The target is 7,8-dihydroneopterin aldolase from the Terrabacteria group.

Target sequence: MDVIQLAGMSFYGYHGVRHEERSLGQRFTVDLQLELDLTTAARDDDLATSVDYAEVWHCVQGVVEGPPARLIETVGARIVEALLDRFQRVERVSVRIAKPWAPIPGAHLSTVAVELSRTRPDPPGGDPGQG

Starting nanobody, numbered sequentially along the chain: QVQLVESGGGLVQAGGSLRLSCAASGSISSSNIRGWYRQAPGKQRELVATIGSSGYKNYADSVKGRFTISRDNAKNTVYLQMNSLKPEDTAVYYCRHVDFDPENFDVYWGQGTQVTVSS

Modelled complex:
């Protein structure tokens, strides 16, 4: 499988369990790997047979700027589901979502992140992977 | 720098309506999020509503269905339409502007506008 990467995407959202997170928000970083077959797009120089990364970016923006979740695991799952639903050519989505400066009392760390990966379910009779 | 000017506060009877405005001027990033917060005497400042650059709106549970946030990007102005006002909505309302692009992360607050809802 070939890969399209979108790295270092930055958004502002209100996800979290802490009052400060839900009230004031914070920056989130998202990195993506989209696995698909790019053979046709590369041969024919045709965007219609690939994936428009501007549309991918806007899809992610809609999730991260959308309804607040308590867990970044939930935000990551929403991103994966939205991308698989919207971009039918994509066979697998891998997402890393991070709070670059997560406020944990007494902790000395720079980032809290979750990585999720989900493969498109096989056609009839196959069991879908769960991310 | 971004400067914020709030207007539209005042005294209103319970059940009434007010519309707050927050005009932003200066160097405004296209990657921004705007919001309204309120603080009643002796209480913590709380989120009321936000609107992101995508147009997604988020509301505190206490105001859902009664308040509507909107933005006019041509005027760099954010509005809070407050309907069915209750005495517990009495507070100083602050607008907030966050520029969050990779090179220019800044947070700005307005001076506040008083909203008083009489019973």
């Amino acid at each position: 499988m070939d890969v399209i990467q979108l790295a270092g995407m930055s958004f502002y959202g209100y996800h979290g369990v802490r009052h400060e997170e839900r009230s004031l928000g914070q920056r989130f970083t998202v990195d993506l790997q989209l696995e698909l077959d790019l053979t046709t797009a590369a041969r024919d120089d045709d965007l219609a047979t690939s994936v428009d990364y501007a549309e991918v970016w806007h899809c992610v923006q809609g999730v991260v700027e959308g309804p607040p979740a308590r867990l970044i695991e939930t935000v990551g799952a929403r991103i994966v589901e939205a991308l698989l639903d919207r971009f039918q050519r994509v066979e697998r989505v891998s997402v890393r979502i991070a709070k670059p400066w997560a406020p944990i009392p007494g902790a000395h760390l720079s980032t809290v992140a979750v990585e999720l990966s989900r493969t498109r379910p096989d056609p009839p009779g196959g069991d879908p992977g769960q991310g | 720098q971004v400067q914020l000017v709030e207007s539209g506060g005042g005294l209103v009877q319970a059940g009434g309506s007010l519309r707050l405005s927050c005009a932003a001027s200066g160097s405004i990033s296209s990657s921004n999020i705007r919001g309204w917060y309120r603080q009643a005497p002796g209480k913590q400042r709380e989120l009321v509503a936000t609107i992101g650059s995508s147009g997604y709106k988020n509301y505190a549970d206490s105001v859902k269905g009664r308040f509507t946030i909107s933005r006019d990007n041509a005027k760099n102005t954010v509005y809070l339409q407050m309907n069915s006002l209750k005495p517990e909505d009495t507070a100083v309302y602050y607008c907030r502007h966050v520029d969050f692009d990779p090179e220019n992360f800044d947070v700005y607050w307005g001076q506040g506008t008083q909203v008083t809802v009489s019973s």

Every structure and binding outcome below was computed, and none was measured.

The first step made S54→G and Y56→R in the binder's CDR2. S54 had rested against target Q61 and hydrogen-bonded to target E65, while Y56 had covered target E65, G66 and P67. Predicted binding was weaker, so the starting design remained the incumbent, the best so far. The variant could not be placed confidently, perhaps because glycine loosened the loop and arginine could not replace a flat ring.

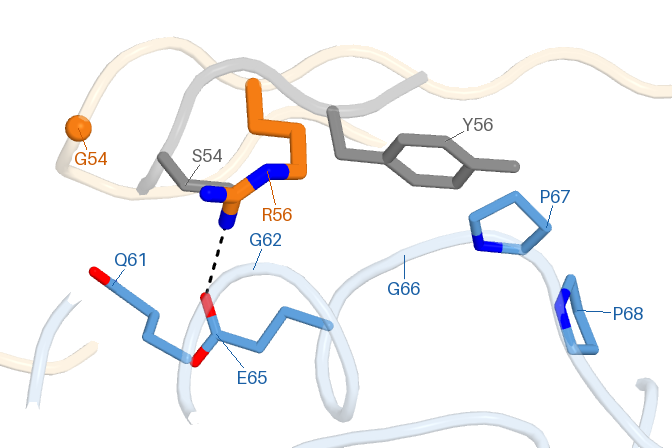
S54→G and Y56→R near target Q61, E65 and P67, with old side chains gray, new ones orange and target residues blue. Here and below, any dashes link polar atoms that lie close in one sampled model; the description keeps to bonds found in a majority of the models.

Next came N58→S in CDR2 and R96→Y in CDR3. N58 had only grazed target P68, whereas R96 had hydrogen-bonded to target Y12 and the backbone of target L24. The result was a large predicted loss, and the pair was dropped. No reliable pose emerged. Tyrosine probably could not reproduce arginine's flexible reach and hydrogen bonding, though the serine may have contributed.

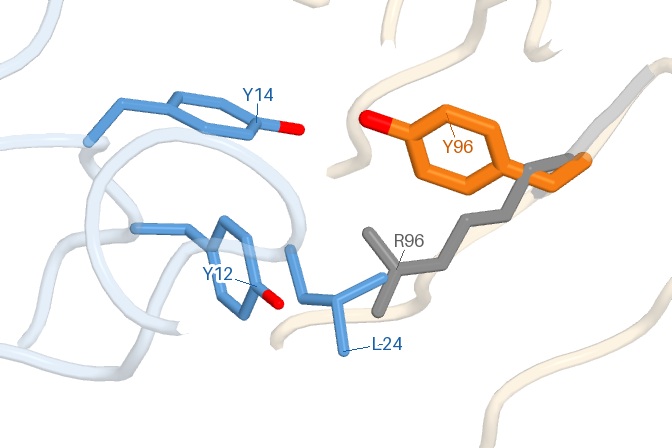
R96→Y laid onto the earlier design's pose, beside target Y12, Y14 and L24.

The third step introduced S54→K and Y56→W, replacing the serine bonded to target E65 and the tyrosine lying along target E65 to P67. This was predicted to be highly damaging, and the incumbent stayed. The binding geometry became uncertain, but both replacements were larger, so crowding was a plausible cause.

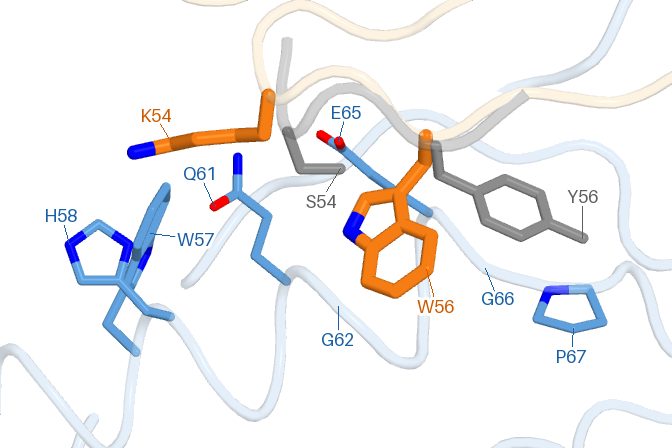
S54→K and Y56→W laid onto the earlier pose, near target W57, Q61, E65 and P67.

N58→R was then paired with F100→Y in CDR3. The asparagine had scarcely reached target P68, and the phenylalanine had sat against target F11 and Y12. The modelled interaction got stronger, and this variant became the incumbent. R58 lay against target Y14 and P68. Y100 kept the aromatic contacts, reached target R27 and hydrogen-bonded to target E65, although the backbone of binder S54 lost its bond to that glutamate. Arginine's length, tyrosine's hydroxyl or both may have supplied the gain.

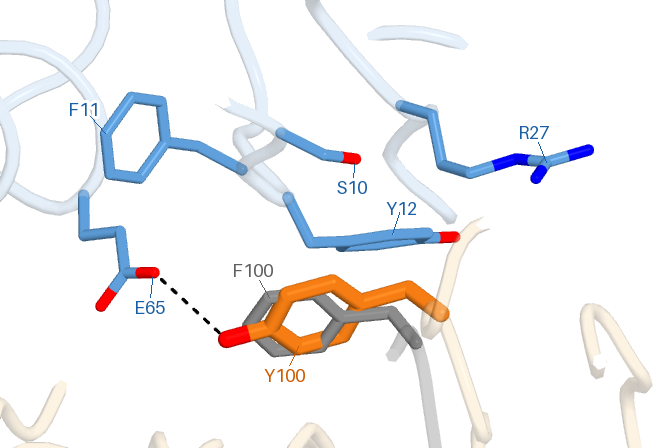
F100→Y among target F11, Y12, R27 and E65.

The fifth step made N104→S and F105→M in CDR3. N104 had held no lasting contact, while F105 had leaned on target Y12 and R27. The mutations were predicted to be deleterious and were not kept. The backbones of binder D101, P102 and S104 now hydrogen-bonded to target R27, but M105 touched only target Y12, and packing against target S10, S23 and R27 was lost elsewhere. The new bonds apparently did not repay the lost packing.

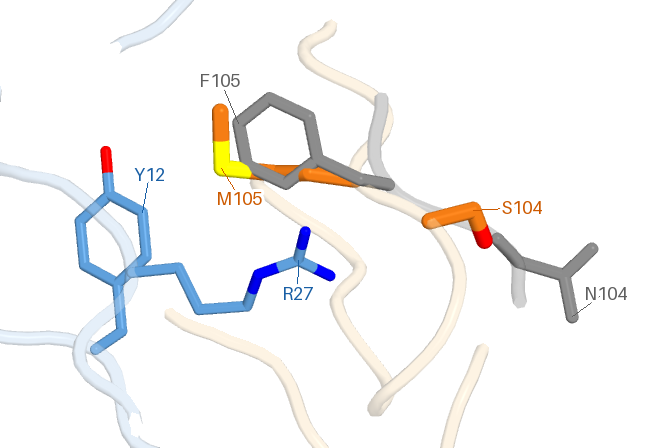
N104→S and F105→M beside target Y12 and R27.

R96→I and F105→T followed, replacing the arginine that had bonded to the backbone of target L24 and the ring that had met target Y12 and R27. Predicted binding was much weaker, leaving the incumbent in place. No pose could be trusted. These shorter, branched side chains may have fallen short of the target, and isoleucine offered no side-chain hydrogen bond.

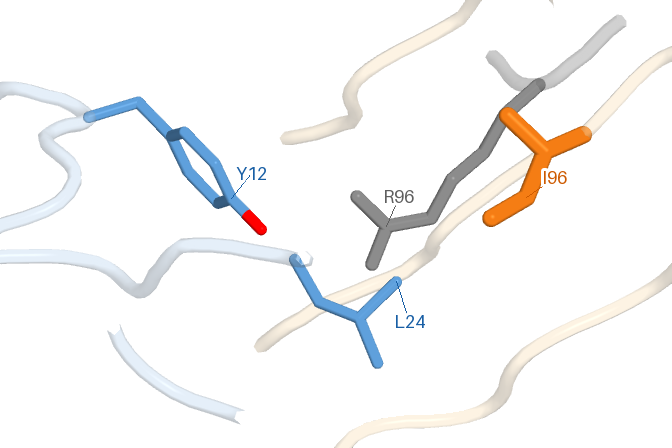
R96→I near target Y12 and L24.

The seventh step combined I33→V in CDR1 with G52→Q in CDR2. I33 had touched target Y12 and Y14, and G52 had lacked a steady partner. There was a predicted gain, and both mutations were carried forward. V33 retained only target Y12, while Q52 hydrogen-bonded to that residue's backbone and rested on target E65. Binder S53 and the S54 backbone also gained bonds to target E65. Glutamine plausibly filled a gap, perhaps with room made by the smaller valine, but their effects were not separated.

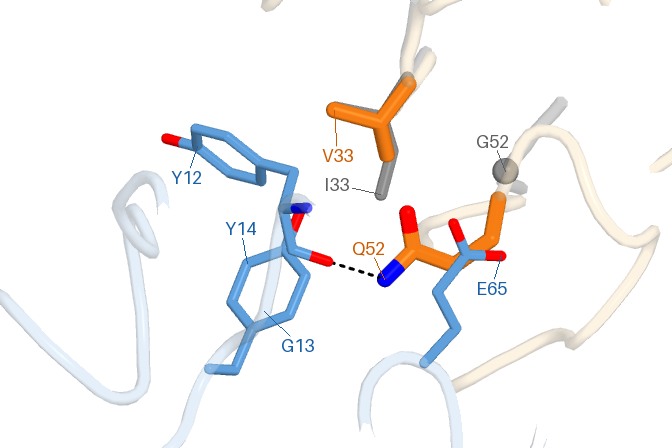
I33→V and G52→Q with target Y12, G13, Y14 and E65.

Then came V98→F and F105→H in CDR3. Both old residues had contacted target Y12, and F105 had also met target R27. The pair was predicted to be strongly deleterious and was discarded. F98 still touched target Y12, but H105 moved to target W101. Binder S53 and S54 lost their hold on target Q61, while binder L47 and T50 gained contacts with target Y14. Such scattered changes suggested that the binder had shifted, possibly to accommodate the bulkier F98.

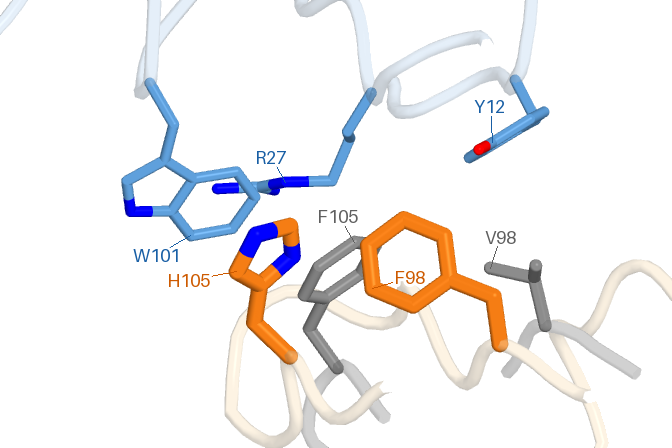
V98→F and F105→H with target Y12, R27 and W101.

The ninth step made Y100→S and D101→K in the binder. Y100 had spanned target S10, F11, Y12 and R27 and bonded to target E65, while D101 had merely brushed target R27. The change was predicted to be about neutral, and the incumbent was retained. Neither new residue held a steady contact, but the backbone of binder E103 bonded to target R27, and binder F105 reached target F11. The rest of the loop seemed to compensate for the missing ring.

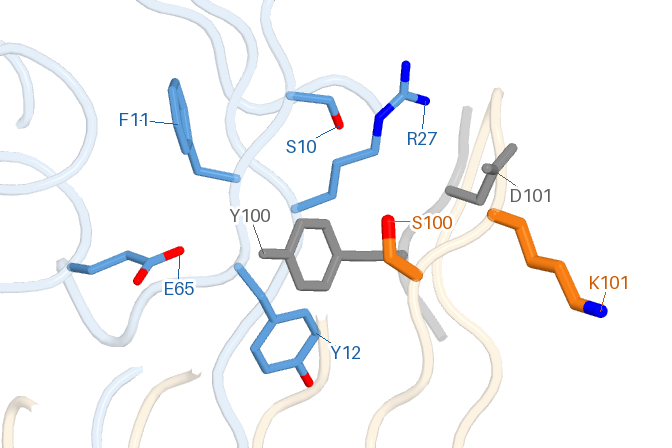
Y100→S and D101→K near target F11, Y12, R27 and E65.

S54→A and Y100→L were tried next. Both old residues had hydrogen-bonded to target E65, and Y100 had also covered the target strand from S10 to Y12. The modelled interaction got far weaker, and neither mutation was kept. A54 hardly reached the target, L100 met only target Y12, and binder S53 lost its bonds to target Q61 and E65. Since losing Y100 had just been tolerated, suspicion fell on the loosened CDR2, although leucine may also have fitted poorly.

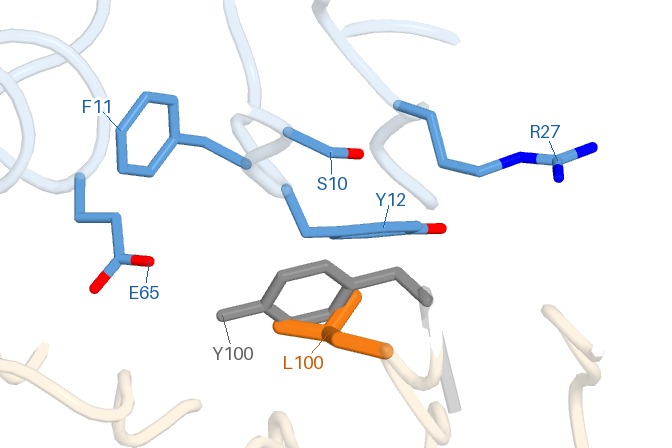
Y100→L beside target S10, F11, Y12 and E65.

The eleventh step joined Y56→L to R96→P. Y56 had lain over target E65, G66 and P67, and R96 had held target L24 through packing and a backbone hydrogen bond. A large predicted loss followed, so the incumbent stood. The variant had no dependable placement. Proline could not donate that bond and may have distorted the base of CDR3, while leucine lacked tyrosine's broad face.

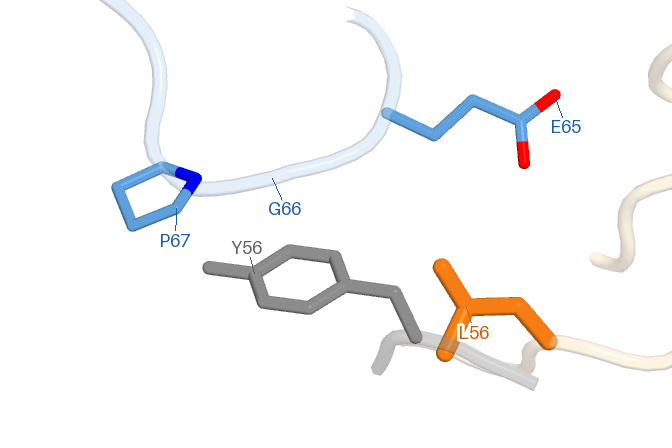
Y56→L next to target E65, G66 and P67.

Y100→G and F105→Y then altered the CDR3 rings that had shared target Y12 and R27. Predicted binding was weaker, and the pair was set aside. G100 made no stable contact, and binder S53 lost its bond to target Q61, yet Y105 packed broadly and hydrogen-bonded to the backbone of target S10, F11 and Y12. The contacts alone did not clearly explain the loss; glycine may have left the loop too flexible.

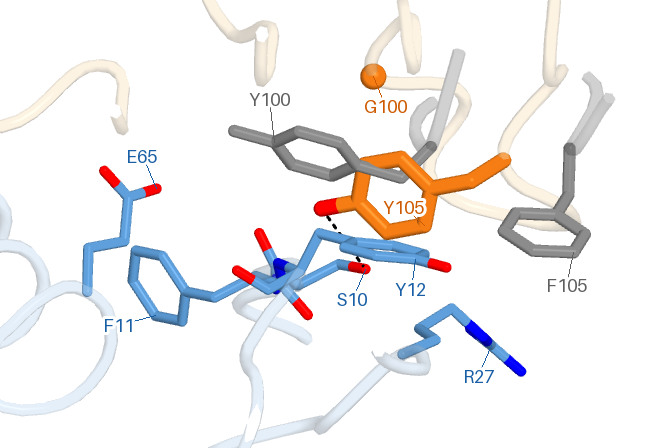
Y100→G and F105→Y with target S10, F11, Y12 and R27.

The thirteenth step made Q52→K and R96→W. The old side chains had bonded to the target backbone, at Y12 and L24 respectively. This was predicted to be severely damaging, and the incumbent was unchanged. With no convincing pose, the reason remained a guess: lysine lacked glutamine's ability to both donate and accept hydrogen bonds, and tryptophan was perhaps too broad and rigid for arginine's place.

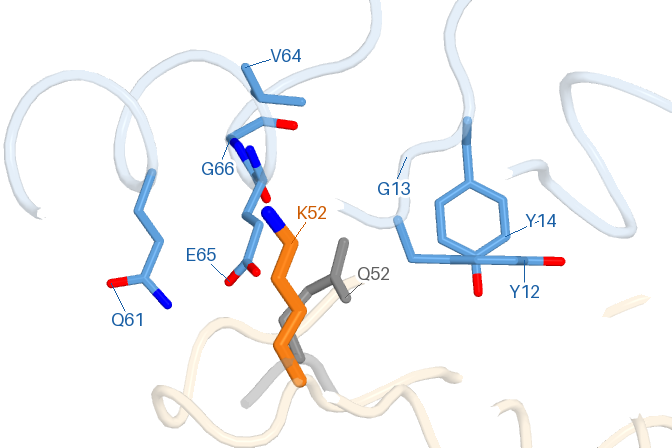
Q52→K laid onto the earlier pose, near target Y12, Y14 and E65.

T50→V and S53→A came next, both in CDR2. T50 had rested against target Y14, and S53 had hydrogen-bonded to target Q61 and E65. The pair was predicted to be advantageous and gave a new incumbent. V50 stayed on target Y14, while A53 only skimmed the serine's former partners. Binder Q52 reached target Y14, binder Y56 reached target P68, and binder S54 traded its bond to the side chain of target E65 for one to its backbone. Valine may have suited the aromatic neighbour better, or alanine may have let the loop settle.

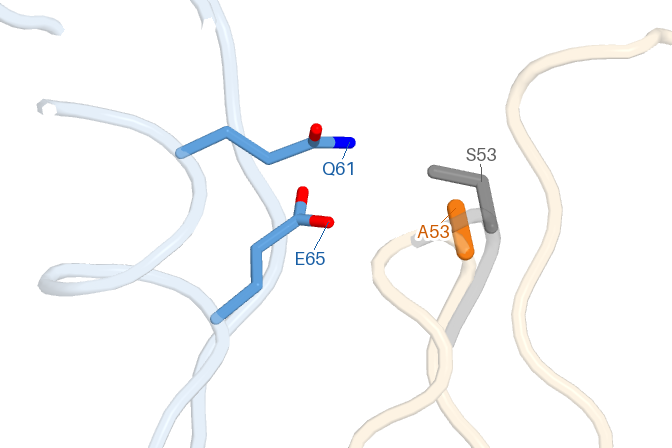
S53→A beside target Q61 and E65.

The fifteenth step, V33→I and A53→S, restored two starting residues. V33 had touched target Y12, and A53 had lain at the fringe of target Q61 and E65. The modelled interaction got weaker, so valine and alanine were retained. I33 regained target Y14, but S53 found no steady partner, and binder Y56 lost target P68. The larger isoleucine may have nudged CDR2, or an unpaired hydroxyl may have carried a cost.

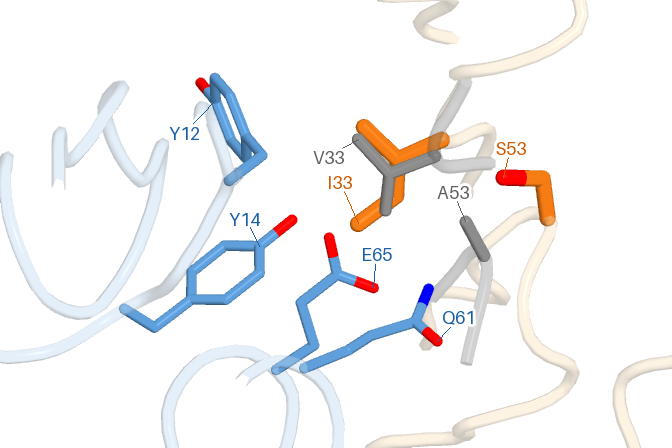
V33→I and A53→S with target Y12, Y14, Q61 and E65.

The best design overall came from the fourteenth step and carried I33→V, T50→V, G52→Q, S53→A, N58→R and F100→Y. Its predicted binding was far stronger than that of the start, and its interface was modelled with confidence.

Final sequence: QVQLVESGGGLVQAGGSLRLSCAASGSISSSNVRGWYRQAPGKQRELVAVIQASGYKRYADSVKGRFTISRDNAKNTVYLQMNSLKPEDTAVYYCRHVDYDPENFDVYWGQGTQVTVSS

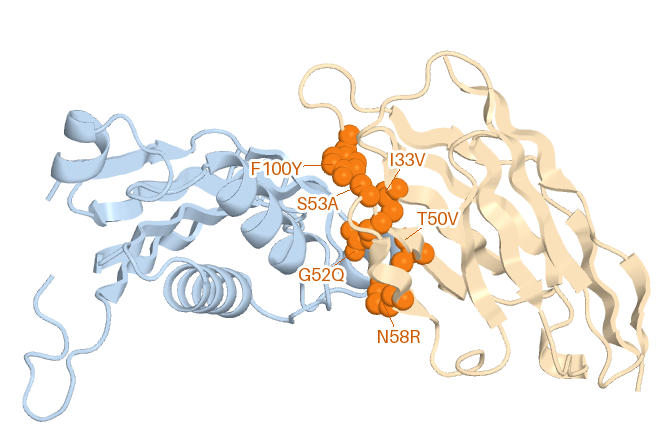
The whole final complex, with the target pale blue, the binder pale orange and side chains that differ from the start as orange spheres.

For this target, the predictions favored nonpolar packing around its Y12 and Y14, together with hydrogen bonds to its backbone. Compact valines at binder positions 33, 50 and 98 met those tyrosines, and binder Y100 and F105 laid rings against target Y12 and R27. Long polar side chains at binder Q52, R58 and R96 reached the backbone of target Y12, R22 and L24 respectively, with framework Y37 and W109 also against target L24. The target's stretch from Q61 to P68 was best served by a small hydroxyl side chain at binder 54 and tyrosine at 56, while alanine sufficed at 53.

The predictions disfavored every variant that replaced binder S54, Y56, R96 or F105, most consistently by a wide margin at R96, as well as those with lysine at 52 or phenylalanine at 98. Position 100 was more forgiving in one pairing only. Because all mutations came in pairs, these preferences are inferences, but together they favor keeping those anchors, extending side chains into unused space, and not trading aromatic packing for extra hydrogen bonds.